# Fitting a minibinder to a helical protein surface

The surface this binder covers is built from helices, with leucines, isoleucines and alanines lying among polar and charged side chains. It belongs to a killing trait domain-containing protein from Pseudomonadota, and the sequence shown may be just one domain of it.

Target: MADNTNTNAAIADMKREIAELSGLSLATGVILTQLLQKIASREMNPQASATTIVNNARAAIESFTSKAGSDPVMKARALDAVKQYEDQIRSVLRD

Starting 88-residue minibinder: SSEEEREELVKALINADDFGELEEIFSEVLKEGAKEKAKELVEAIISSEEVPPEKKFASAVGLHLVMRENGVPPKEQVEVLRSILKKV

The two are predicted to dock like this:
Amino acid sequence: MADNTNTNAAIADMKREIAELSGLSLATGVILTQLLQKIASREMNPQASATTIVNNARAAIESFTSKAGSDPVMKARALDAVKQYEDQIRSVLRD
Amino acid sequence: SSEEEREELVKALINADDFGELEEIFSEVLKEGAKEKAKELVEAIISSEEVPPEKKFASAVGLHLVMRENGVPPKEQVEVLRSILKKV
């Protein structure tokens, strides 16, 4: 009885922590996307600037993951995230 | 002086050829517990007319990743990035 109550409380705490971390990850992505938009929008050609920024970010991720000795899954997820941000940014800047 | 040190760090960040150099600079600043100094460096870079846009964005991403590597809590990482976004 008491063990089940303590286990349920621990599960609830873990669910709360997972939800918080997920929200913070999403917030980070939104903020970085908005920074990219601000930076690119100040340039003479915002679309070309956004492409350059994304290509540079991709190269930096490849360099960072090689230097840090990181997990191939982490590298693939980072590159996927850059692709998703690229698609989002291009959609906003097309107008 | 402190301002001269900041100017040297900004020049080093602008002239960094790869992410490894960016990482070293931000890691040193963060080891000193100078999160506000690191934030100010990124703000200066993004506000500069001399810095190409890819380096401006790379400085923000670099700070984020180095904060993560140095164990800065995720909430603080978000707060730093959000503050930069509002300032610039």

All structures and outcomes here are predictions from a structural model, plausible but untested by experiment. Each candidate is made from, and compared with, the current lead, meaning the best design so far. Residues belong to the binder unless marked as the target's.

## 1. I46->V

On a first look, I46->V is predicted to hurt binding. In helix 3, I46 rests against target I39. Valine, one carbon shorter, makes no lasting contact, and the binder shifts, gaining some contacts through H64 and L81 while E54 leaves target T52. The lost reach probably explains the setback, and the starting design remains the lead.

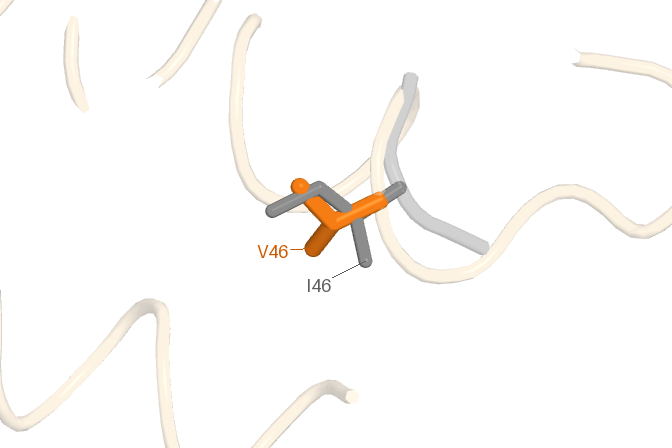
I46->V, with the old binder laid onto the new pose: old side chain gray, new orange, and target residues blue in close-ups, though none is near enough here. Throughout, dashed lines are the polar contacts of just the one model drawn; a bond that most other predictions lack is treated as absent in the text.

## 2. F19->H, E24->D, G62->I and L85->D

For this candidate, we'd expect stronger binding than the current lead's. In helix 4, I62 reaches target A60, where glycine offered no side chain. In helix 5, D85 trades leucine's packing on target I31, Q34, L35 and K38 for a salt bridge to that lysine, keeping the backbone hydrogen bond. H19 loses phenylalanine's contact with target A60, and position 24 has no steady contact either way.

Elsewhere, E23, F57 and V61 gain contacts with target F64, A57 and I61, respectively. No single substitution can take the credit, and all four carry forward.

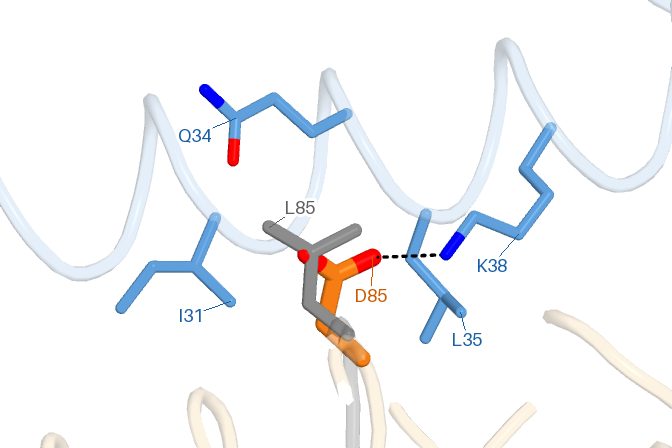
L85->D beside target I31, Q34, L35 and K38.

## 3. K87->A

From what the model says, K87->A likely enhances binding. Neither side chain at this helix 5 position engages the target, so local contacts do not explain the gain. Farther off, H19 now hydrogen-bonds to target N56 and lies against target A59 and A60, while V66 and P74 loosen from target F64 and L24. A87 joins the lead.

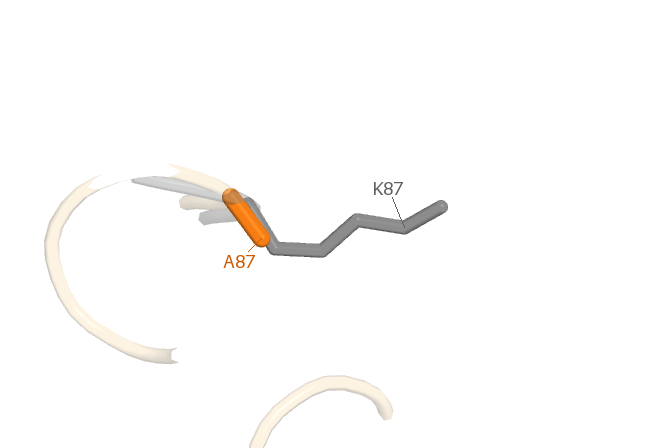
K87->A, with no target residue near enough to draw.

## 4. R68->I

At a glance, R68->I seems binding-neutral in the model. The helix 4 arginine only grazes target M74, and isoleucine finds no steady partner, so there is apparently little to lose or gain. The lead keeps R68.

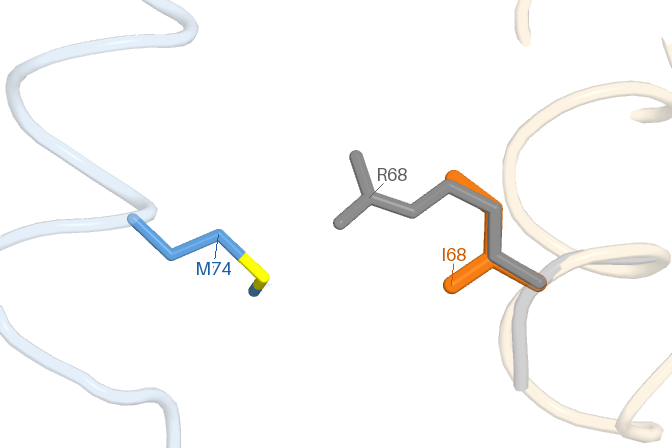
R68->I near target M74.

## 5. D85->V

With D85->V, we'd expect binding on par with the current lead's. Valine gives up the salt bridge to target K38 but keeps the backbone hydrogen bond and nestles against target I31, L35 and K38. Nonpolar packing plausibly offsets the lost charge pair, since this patch offers both chemistries. D85 stays.

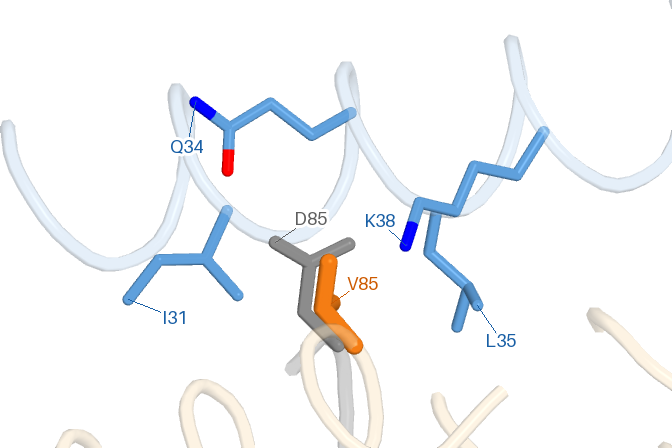
D85->V beside target I31, Q34, L35 and K38.

## 6. E54->G, F57->L, L65->I and P74->D

The model suggests that this set greatly diminishes binding. In the lead, E54 meets target T52, I53 and N56, and F57 sits in a hydrophobic cluster around target L36 and I39. L65 covers target I61 and F64, and P74 touches target L21.

The candidate cannot be placed reliably, so its contacts are unknown. Removing a side chain, losing an aromatic ring and putting charge beside a leucine could each contribute. None of the substitutions is kept.

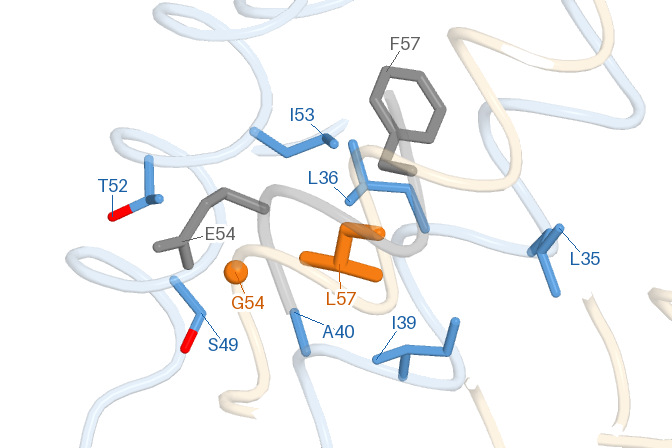
F57->L and E54->G, with target residues including L35, L36, I39, T52 and I53.

## 7. E69->A

A quick pass on E69->A predicts little change in binding. At this helix 4 position, alanine touches target F64 just as glutamate does, suggesting that the contact needs only the carbon nearest the backbone. The lead retains E69.

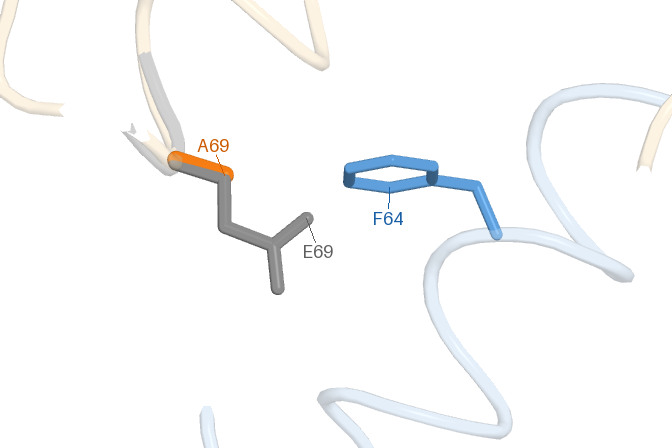
E69->A against target F64.

## 8. H19->F, P53->K, A58->Y and P74->M

Here we'd expect far weaker binding than the current lead's. No trustworthy pose emerges, leaving only the old contacts as clues. Phenylalanine lacks the polar ring atoms that suit H19 to hydrogen bonding with target N56. P53 normally meets target E43 and I53, and P74 meets target L21. A58 just brushes target N56, where tyrosine might not fit. These effects cannot be separated, and the lead stands.

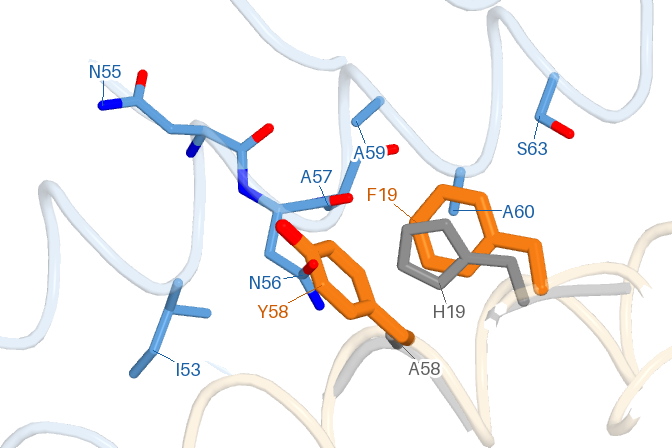
H19->F and A58->Y laid onto the earlier design's pose, near target residues including N56, A59 and A60.

## 9. V78->I

According to the model, V78->I likely has no effect on binding. Both beta-branched side chains lean from helix 5 onto target L24. Other contacts reshuffle, with P74 moving from target L21 to L24 and V88 replacing I84 and D85 against target L35. The exchanges appear to balance, and V78 stays.

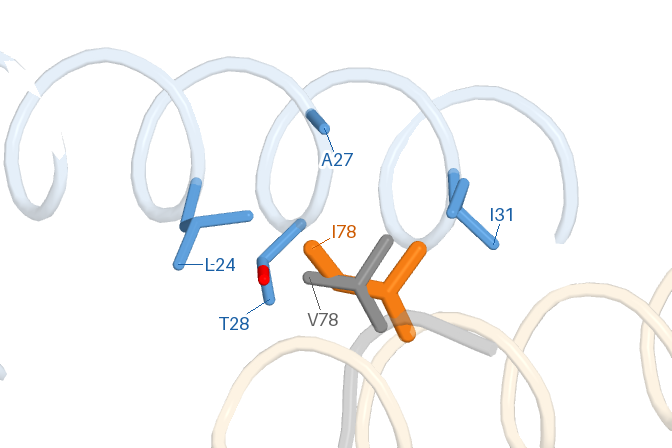
V78->I among target L24, A27, T28 and I31.

## 10. V66->P

The first read on V66->P is a large predicted loss of binding. Valine only skims target F64, yet the candidate has no dependable pose. Proline lacks the backbone NH that helices use for hydrogen bonding, so it probably distorts helix 4, which carries much of the interface. It is not kept.

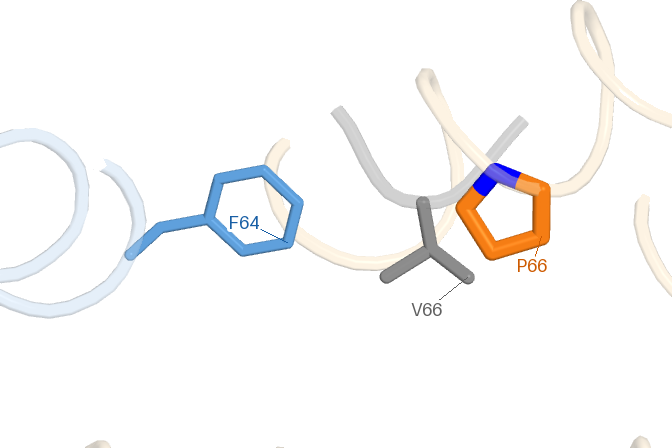
V66->P laid onto the earlier design's pose, beside target F64.

## 11. P74->F

For P74->F, we'd expect binding to fall far below the current lead's. Proline tucks against target L21 near the start of helix 5, and with phenylalanine the model settles on no clear pose. The large ring may crowd the target, or proline may help shape the helix's beginning. Either reading fits the aspartate and methionine candidates, though those carry other changes. P74 remains.

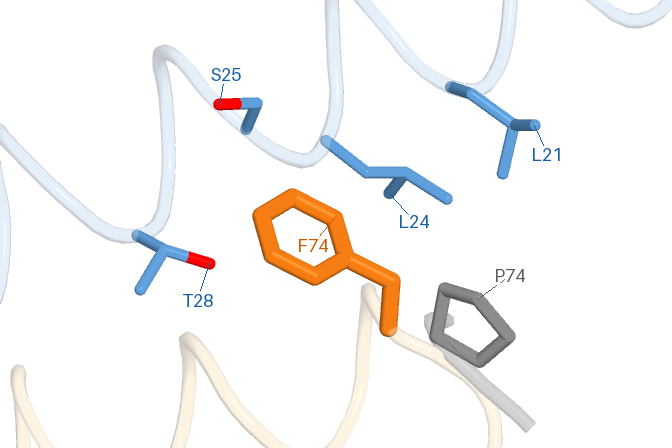
P74->F laid onto the earlier design's pose, with target L21, L24, S25 and T28.

## 12. H19->F, G20->A, V78->A and D85->L

Going by the model, this combination likely weakens binding severely. It replaces H19, which hydrogen-bonds to target N56, shortens V78 where it meets target L24, and removes D85's salt bridge to target K38. G20 has no steady contact to lose. Without a reliable pose the cause stays open, especially as F19 and L85 both occur in the starting design. The lead is unchanged.

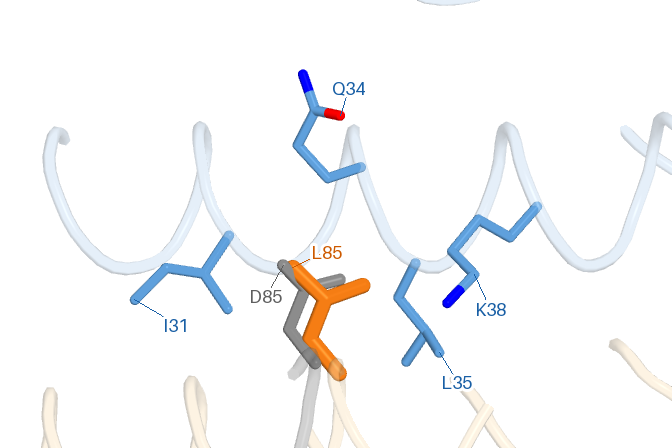
D85->L beside target I31, Q34, L35 and K38.

## 13. K56->A, A60->M, H64->R and R82->I

On a quick pass, these substitutions seem to hurt predicted binding badly. In the lead, K56, H64 and R82 lie against target I39, T28 and I31, respectively, while A60 scarcely reaches target L32 and L35. Longer side chains at 60 and 64 might crowd the interface, and shorter ones at 56 and 82 might lose packing, but the pose is too uncertain to tell. None carries forward.

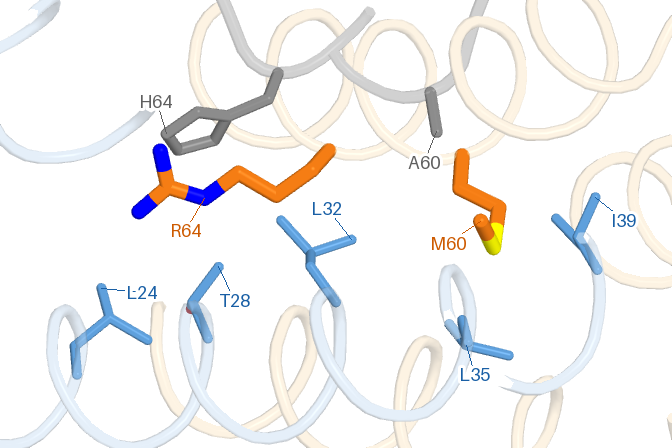
A60->M and H64->R with target L24, T28, L32, L35 and I39.

## 14. F57->A

For F57->A, we'd expect weaker binding than the current lead's. The ring spans target L32, L35, L36, I39, I53 and A57, whereas alanine reaches only target I53. E54 also loses its contact with that isoleucine and its backbone hydrogen bond to target N56. New contacts by H64, P74 and L81 apparently cannot make up for the vacated hydrophobic cluster, so F57 stays.

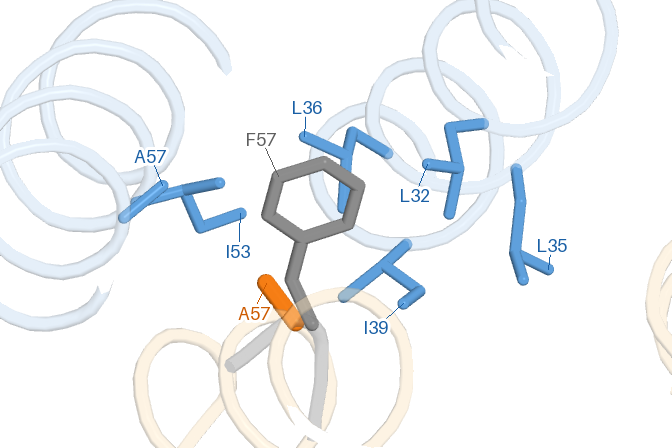
F57->A among target L32, L35, L36, I39, I53 and A57.

## 15. V88->Y

The model indicates that V88->Y likely enhances binding. At the binder's C-terminus, valine offers only a backbone hydrogen bond to target R42. Tyrosine keeps it and spreads across target L35, K38, I39 and R42. Its broad ring probably suits both the aliphatic residues and the carbon stems of lysine and arginine. I46 also gains contact with target L35 as I84 and D85 lose it, and L81 reaches target I31. Y88 joins the lead.

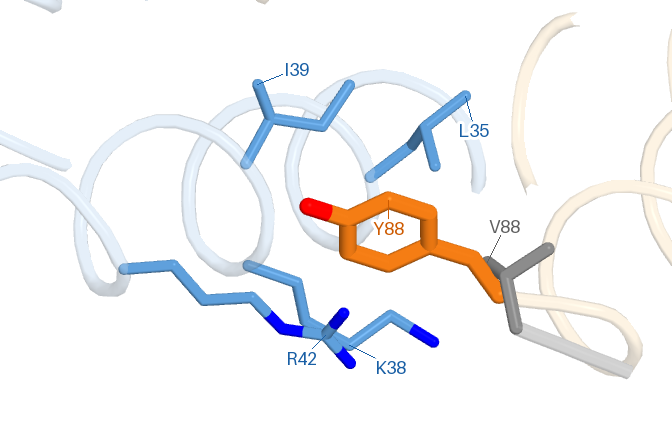
V88->Y against target L35, K38, I39 and R42.

## 16. V78->L

A first look at V78->L predicts a steep drop in binding. Valine touches target L24 and A27, while leucine touches target A27 and I31, and L81 loses its own contact with that isoleucine. Since the equally large I78 is tolerated in an earlier lead, shape probably matters more than size: branching near the backbone seems to preserve contact with target L24. V78 is retained.

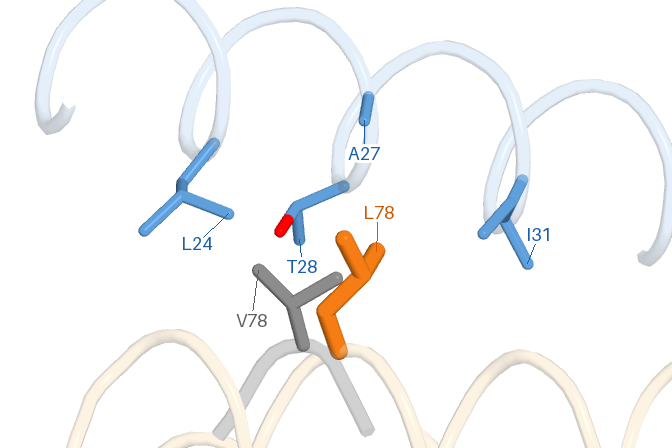
V78->L among target L24, A27, T28 and I31.

## What this target wants from a binder

The best design is candidate 15, which carries F19->H, E24->D, G62->I, L85->D, K87->A and V88->Y. It is predicted to bind far better than the start, with a confidently modelled interface.

Final sequence: SSEEEREELVKALINADDHGELEDIFSEVLKEGAKEKAKELVEAIISSEEVPPEKKFASAVILHLVMRENGVPPKEQVEVLRSIDKAY

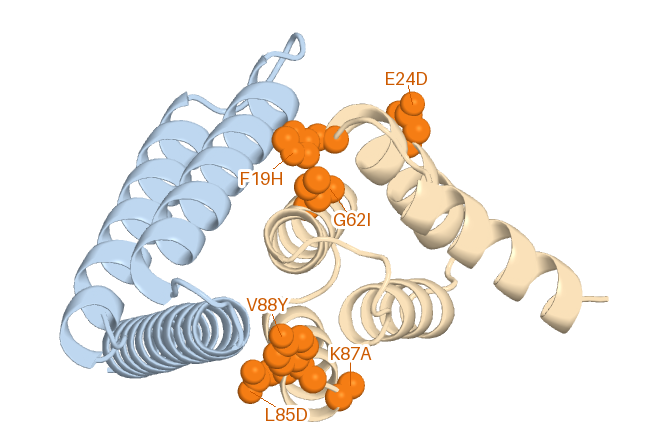
The final complex, with the target pale blue, the binder pale orange and side chains that differ from the start as orange spheres.

The predictions favor a largely hydrophobic face built on helices 4 and 5. It has an aromatic ring at 57 in the target's leucine and isoleucine cluster, tyrosine at 88 across target L35 to R42, and isoleucine's reach at 46. Near target L21 and L24, they favor proline at 74 and a beta-branched residue at 78.

Around this core, I62 covers target A60, H19 hydrogen-bonds to target N56 and E23 pairs with target K67, though none is tested alone. Position 85 accepts aspartate or valine, 68 and 69 can give up their charges, and 87 does better with alanine than lysine for reasons that remain unclear.

The predictions argue against shrinking 46 or 57, putting proline at 66 within helix 4, placing a bulky ring at 74, or using leucine at 78.